A nanobody against a Vibrio nitrite reductase, one mutation at a time

The starting design is a nanobody modelled against a largely helical protein, a nitrite reductase from an unclassified Vibrio, or possibly one domain of it. All structures and effects described here come from computation, not from experiment.

Target sequence: MSPDKEQQKVVKLAVPLTIDEIIGEIQDKLREDKNNADLWFQLGQGYFANGEFDNANTCFDYVIRLTDEPSSTVFAAKATAQYYISSQRMTDEVMELLDIALSKDRLNDTALMLIANDHFISFRYDQAIETWQKVLDSERQGIDRVTIINSINKTQQLQNN

Starting nanobody: QVQLVESVGGLVQPGDSLRLSCAASGPTSSILIMAWFRQVPGKEREFVSHITSNDRTYYADSVEGRFTISRDSAKRTVYLQMNTLAPEDTAAYYCAAAYKLSLFIFGPAGYDSWGQGTLVTVSS

Structure prediction before any mutation:
Amino acid sequence: MSPDKEQQKVVKLAVPLTIDEIIGEIQDKLREDKNNADLWFQLGQGYFANGEFDNANTCFDYVIRLTDEPSSTVFAAKATAQYYISSQRMTDEVMELLDIALSKDRLNDTALMLIANDHFISFRYDQAIETWQKVLDSERQGIDRVTIINSINKTQQLQNN
Amino acid sequence: QVQLVESVGGLVQPGDSLRLSCAASGPTSSILIMAWFRQVPGKEREFVSHITSNDRTYYADSVEGRFTISRDSAKRTVYLQMNTLAPEDTAAYYCAAAYKLSLFIFGPAGYDSWGQGTLVTVSS
């Protein structure tokens, strides 16, 4: 990144870095290091954020192919892309990918958060709460525990109405 | 560090329109996605819509065709135009911003900064 990003941004209105520019920077790095699974994963996240779910799925496929022991997270990421490709449906393919992810890491937050969201939008509130509780009970860093606790509390209130 | 401030909501009748705005301040150049969520009292925050730094937009099925997300030319203010409002749209509406790419962007865990919320009431 340019030195301008490290300096105080108080003199001029900065133009936000677009997701397309981030994708372009990752693609440039991949041209120099084309078998870098971490860069392919980042590229997949970029396409996902752009709503390019088919491209995201392809990137996650490359991560799986490039990695001797692909992580639980990449299978959960592929399941997530497929879920949105299918208009938020738990298809057989999505469930198979989630099963793989959870067999590798039974508390994978990417997999569990997708499952909990699907339960919630399908009005399976007991199961949504149970799944969110699994994420809370993990000792993983980077989890927004306050947001999940609020989700559980509010979903319990929905059940009482 | 980004601060988000929603406009005042309102009380409207079914079929009415209302436009919300959310002004961002602070290090706004780091924002990749701005979103609207809503929360009915006693319910979880649900995704309504988001707009990326490339002006790509996405909508929850329940609002698609009725709501429109947009932003100004300086890209510091995001808007939610809500048309054909119904009593089920009654909620506190929250503006949110994400600085990082993630797979959680259709739920609240994908967002790093939040506004305080503004109430929209559609009378029955």

Residues are numbered sequentially along each chain, not by an antibody scheme. The binder's CDR3 lays L101 and L103 to F106 along the target's helices, around F48. CDR2 meets the target from T18 to D20 and from N50 to E52, CDR1 touches I19, and framework residues K43 and E44 reach the last helix. Each trial mutates the binder and is compared with the incumbent, the best design so far.

If F106P is engineered into this binder, the target is predicted to find it a far looser partner. Binder F106 rests against target F48, F53 and Y84, and the proline variant cannot be placed reliably. Proline probably fails to fill this aromatic cluster, and it may also distort the loop.

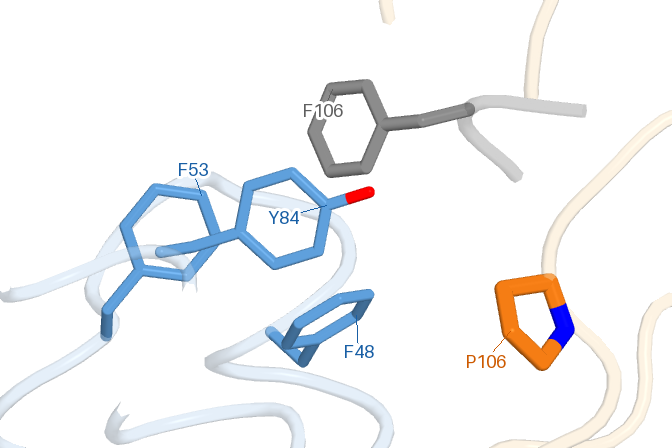
F106P, laid onto the earlier pose, with the old side chain gray, the new one orange and target F48, F53 and Y84 blue. Here and below, any dashes link polar atoms that lie close in one sampled model; only those that persist from model to model count as bonds in the text.

If the binder takes on I105V, its engagement with the target will likely be impaired. The isoleucine lies against target F48 and A49, while the valine variant has an uncertain pose. Being one carbon shorter may leave a gap in this hydrophobic contact.

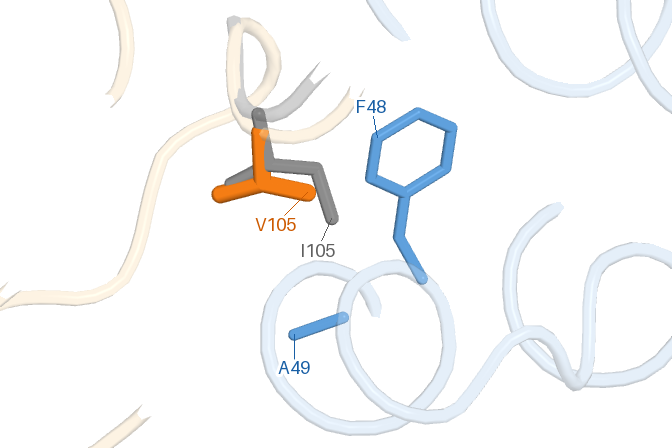
I105V beside target F48 and A49.

P108A leaves predicted binding about level with the incumbent. The proline leans on target T147 and the alanine only grazes it, while binder E44 picks up target K154. The proline's contact seems dispensable.

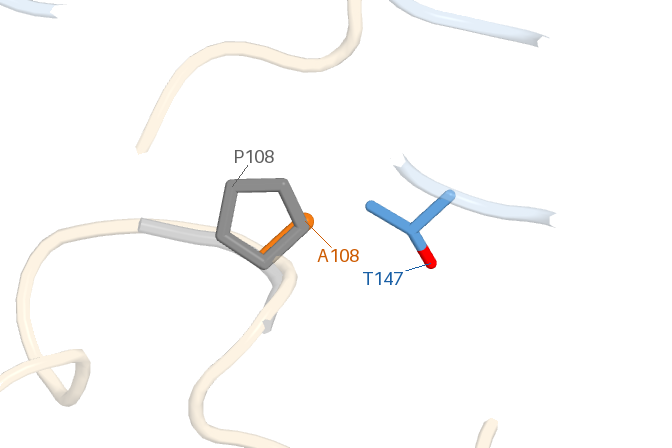
P108A beside target T147.

The modelled interaction of the L103I variant loses strength against the incumbent. The leucine nestles against target F48 and A77, and no dependable pose emerges with isoleucine. The two are the same size, so branching nearer the backbone may be what fits poorly.

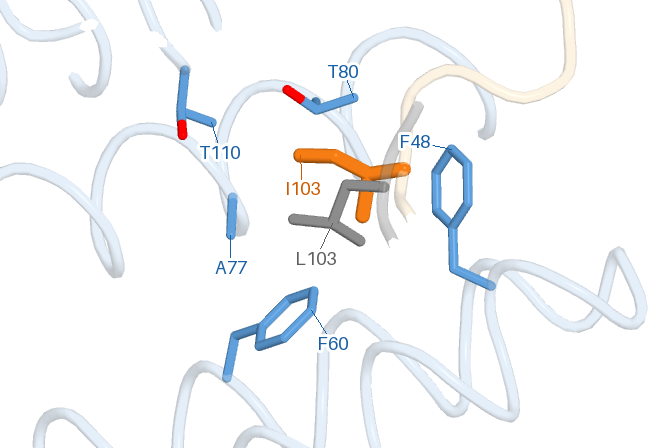
L103I among target F48, F60, A77, T80 and T110.

It would seem that Y58T leaves predicted affinity lower. The tyrosine covers target G51 and hydrogen-bonds to its backbone. The threonine variant's placement is doubtful, but so short a side chain probably cannot do either job.

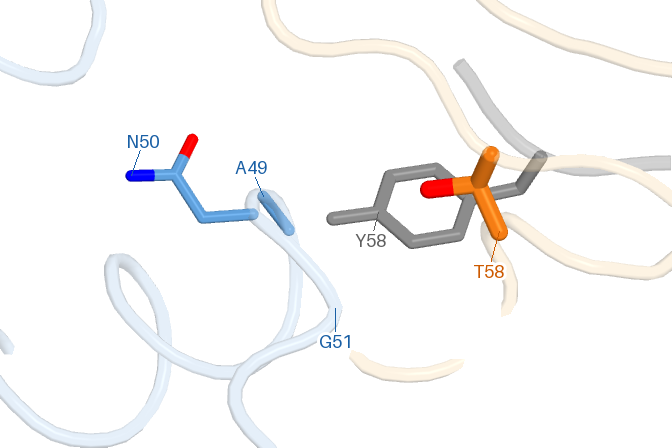
Y58T near target A49, N50 and G51.

With F106L, the target is expected to find the binder a much looser partner. The model again fails to settle on a pose. Leucine is hydrophobic but has no flat ring to offer target F48, F53 and Y84, which suggests that oiliness alone is not enough.

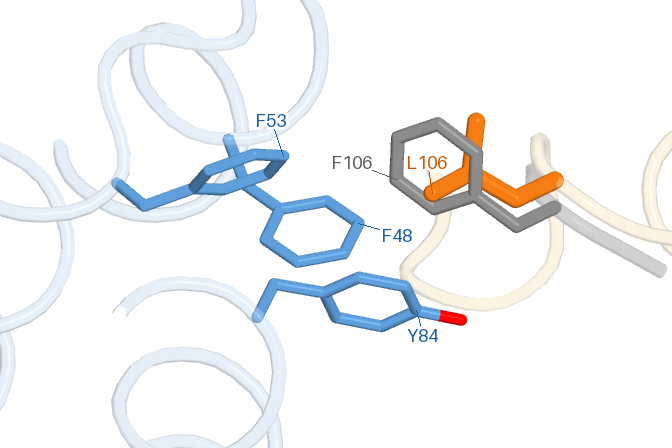
F106L beside target F48, F53 and Y84.

If the binder takes on L101K, its engagement will likely be severely impaired. The leucine sits against target I19 and Q45, and the lysine variant finds no trustworthy placement. A plausible cause is the cost of burying a charge where a nonpolar side chain lay.

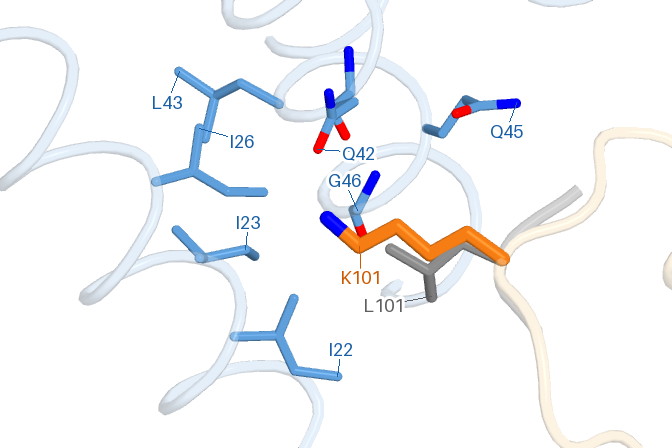
L101K, laid onto the earlier pose, near target I22, I23, I26, Q42, Q45 and G46.

T28Y leaves computed binding essentially flat. Neither threonine nor tyrosine at this CDR1 position keeps in touch with the target, so the added ring appears to have nothing to work on.

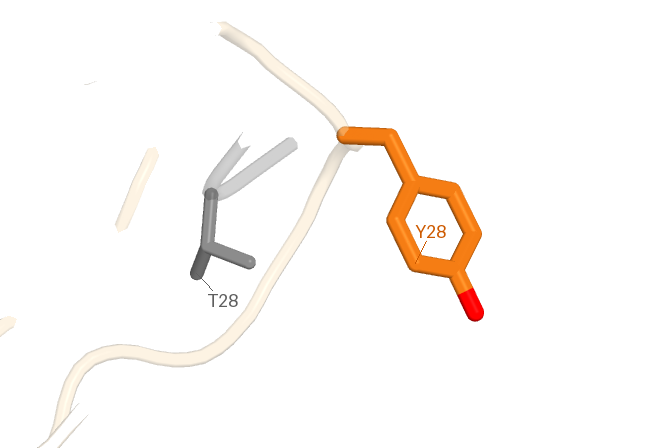
T28Y, with the old binder laid onto the new pose and no target residue close enough to draw.

The G107L variant's predicted interaction gains strength over the incumbent. The glycine has no lasting contact, whereas leucine reaches target N117. Binder N54 also settles against target T18, and binder L103 against target T110. The new side chain probably fills empty space beside the hydrophobic stretch of CDR3. This variant becomes the incumbent.

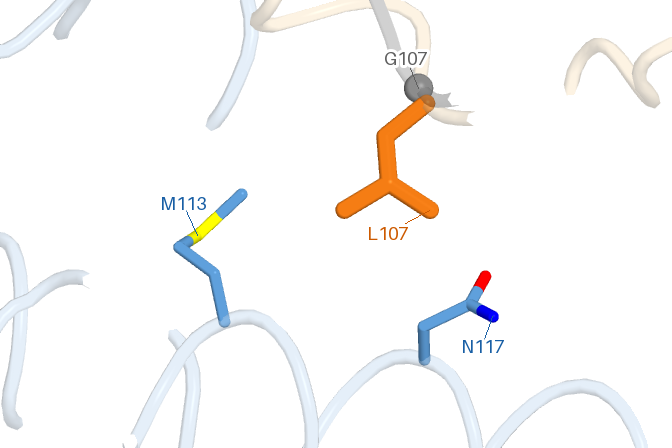
G107L beside target M113 and N117.

It would seem that F106Y leaves predicted affinity higher. Tyrosine keeps the ring contacts with target F48, F53 and Y84 and adds a hydrogen bond to the backbone of F48. In CDR2, binder H50 gains a hydrogen bond to the target's A49 backbone and binder R56 a salt bridge with D20, although R56 loses its packing with E52, and binder N54 its packing with T18. The likely advantage is a polar anchor added without sacrificing the ring. F106Y is carried forward with G107L.

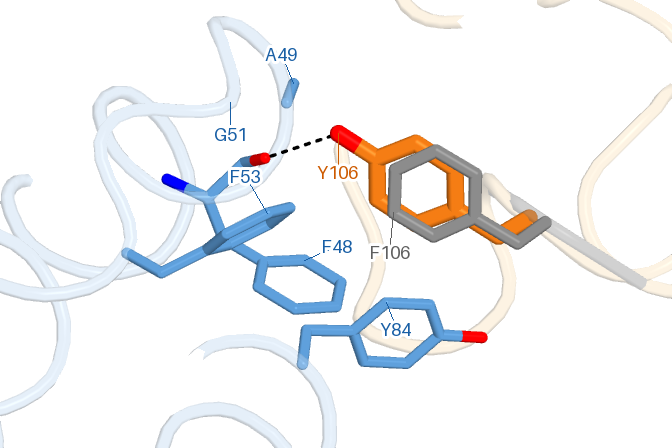
F106Y among target F48, A49, G51, F53 and Y84.

If S29F is engineered in, the target is predicted to find the binder a much unchanged partner. Serine and phenylalanine both touch target P16, and binder Q39 picks up target K154. Extra bulk at this edge seems to add little, so the serine stays.

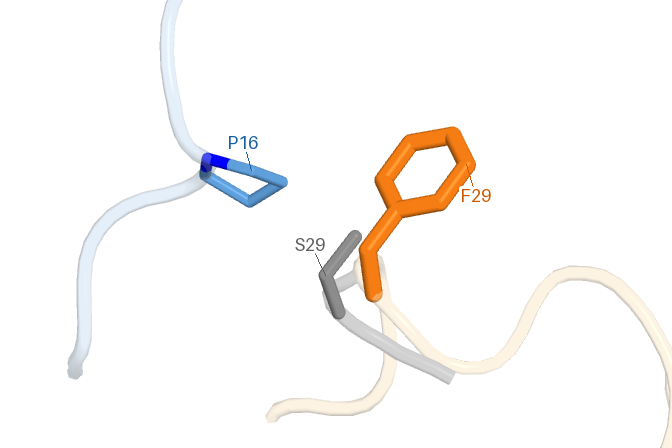
S29F beside target P16.

If the binder takes on N54S, its engagement will likely be enhanced. In the incumbent, the asparagine touches target D20 and hydrogen-bonds to it. Serine stays against D20 but bonds to its backbone and to T18. Meanwhile binder F104 reaches target I143, and binder L107 reaches M113. A smaller polar residue may let CDR2 sit more snugly at the start of the target's helix. N54S joins the incumbent.

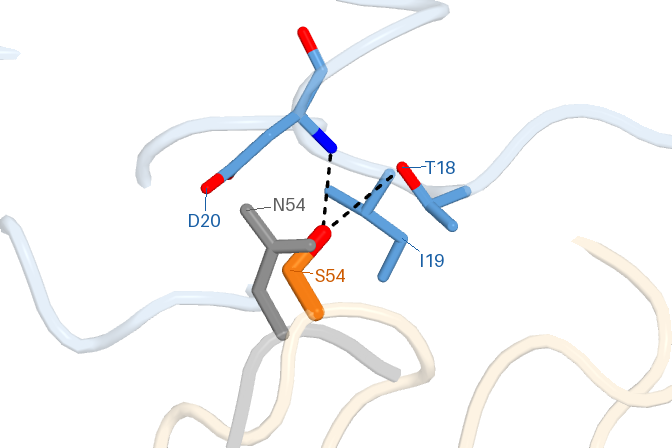
N54S beside target T18, I19 and D20.

L32H sends predicted binding down against the incumbent. Histidine touches target I19 just as leucine does, and binder S54 gains a hydrogen bond to the I19 backbone, but binder I105 loses target A49. A polar ring is probably a poorer match for isoleucine, even though the contact persists.

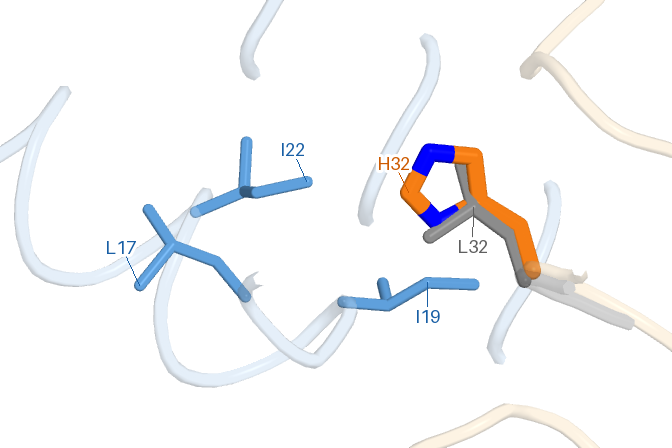
L32H near target L17, I19 and I22.

The modelled interaction of the S54R variant loses a great deal of strength. Arginine lies against target T18 and D20 and forms a salt bridge with E21, but the serine's hydrogen bonds disappear. Binder S53 also loses its bond to the target's I19 backbone, and binder L107 leaves M113. As with asparagine, size may matter here, and the new charge pair does not appear to repay the close polar fit.

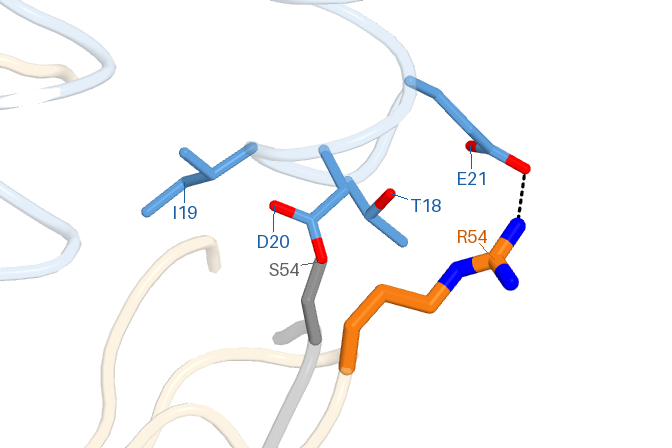
S54R beside target T18, I19, D20 and E21.

It would seem that Y106H leaves predicted affinity far lower. In the incumbent, the tyrosine hydrogen-bonds to the target backbone at F48, A49 and G51. Histidine still touches F48, F53 and Y84, but trades those bonds for one to Y84. Binder H50 loses target A49 and binder F104 loses I143, while binder S54 swaps its bond to T18 for others to I19 and D20. Since phenylalanine also serves without the backbone bonds, the site probably needs a full six-membered ring, which histidine, leucine and proline all lack.

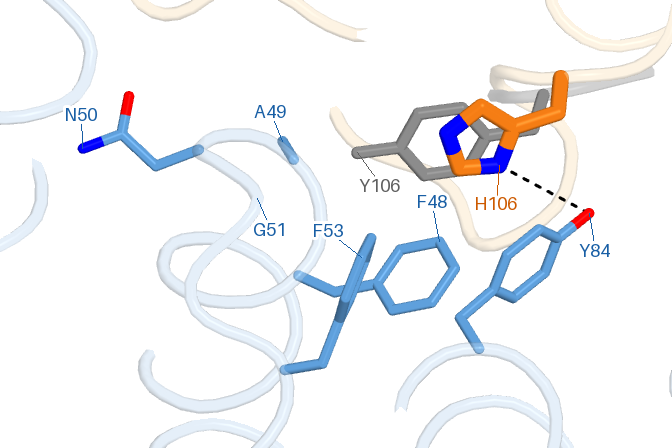
Y106H among target F48, A49, N50, G51, F53 and Y84.

With T52L, the target is expected to find the binder a far looser partner. Threonine touches target I19, and leucine extends to A49 and N50 as well. However, binder S54 loses its hydrogen bonds to target T18 and the D20 backbone, and binder L107 loses M113. The larger side chain may wedge CDR2 away from the surface, so added contact need not mean a better fit.

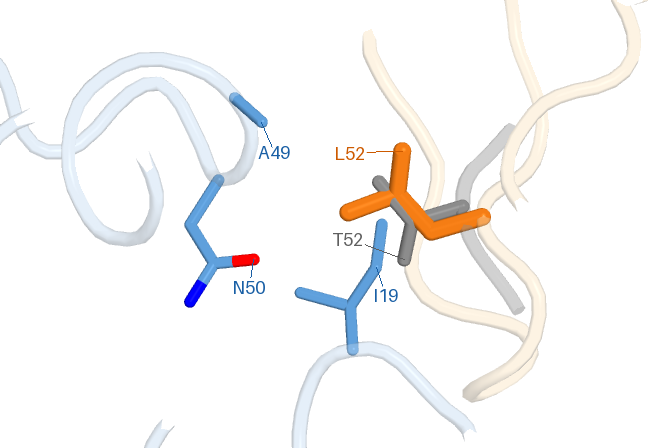
T52L beside target I19, A49 and N50.

The best design overall carries G107L, F106Y and N54S. It is predicted to bind far better than the start, and its interface is modelled with confidence.

Final nanobody: QVQLVESVGGLVQPGDSLRLSCAASGPTSSILIMAWFRQVPGKEREFVSHITSSDRTYYADSVEGRFTISRDSAKRTVYLQMNTLAPEDTAAYYCAAAYKLSLFIYLPAGYDSWGQGTLVTVSS

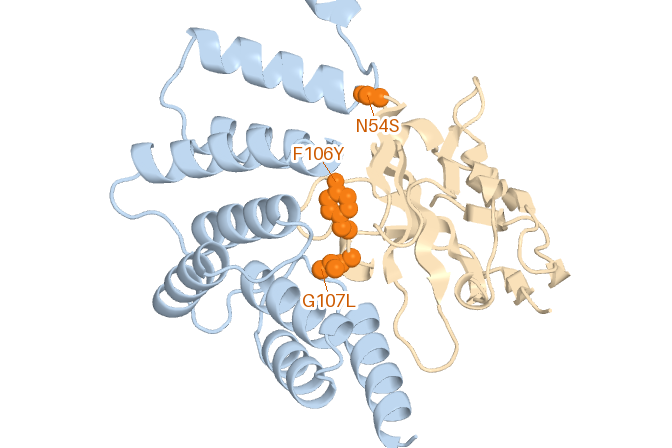
The final complex, with the target pale blue, the binder pale orange and the changed side chains as orange spheres.

The predictions favor a closely fitted hydrophobic CDR3. Binder position 106 wants a six-membered aromatic ring against target F48, F53 and Y84, ideally tyrosine, which also bonds to the backbone. Around target F48, leucine is preferred at binder 103 and isoleucine at 105, while leucine at 107 extends the interface to target M113 and N117. Near target I19, binder 32 and 101 fare better as leucine than as the polar or charged alternatives tried.

In CDR2, the predictions favor compact residues, threonine at 52 and serine at 54, which preserve the hydrogen bonds to the target's T18 to D20 segment, along with the longer tyrosine at 58. Binder positions 28, 29 and 108 appear indifferent to the changes tried. The things to avoid are shrinking or reshaping the hydrophobic core of CDR3, putting charge at 101, and adding bulk at 52 or 54, even when it brings new contacts or a salt bridge.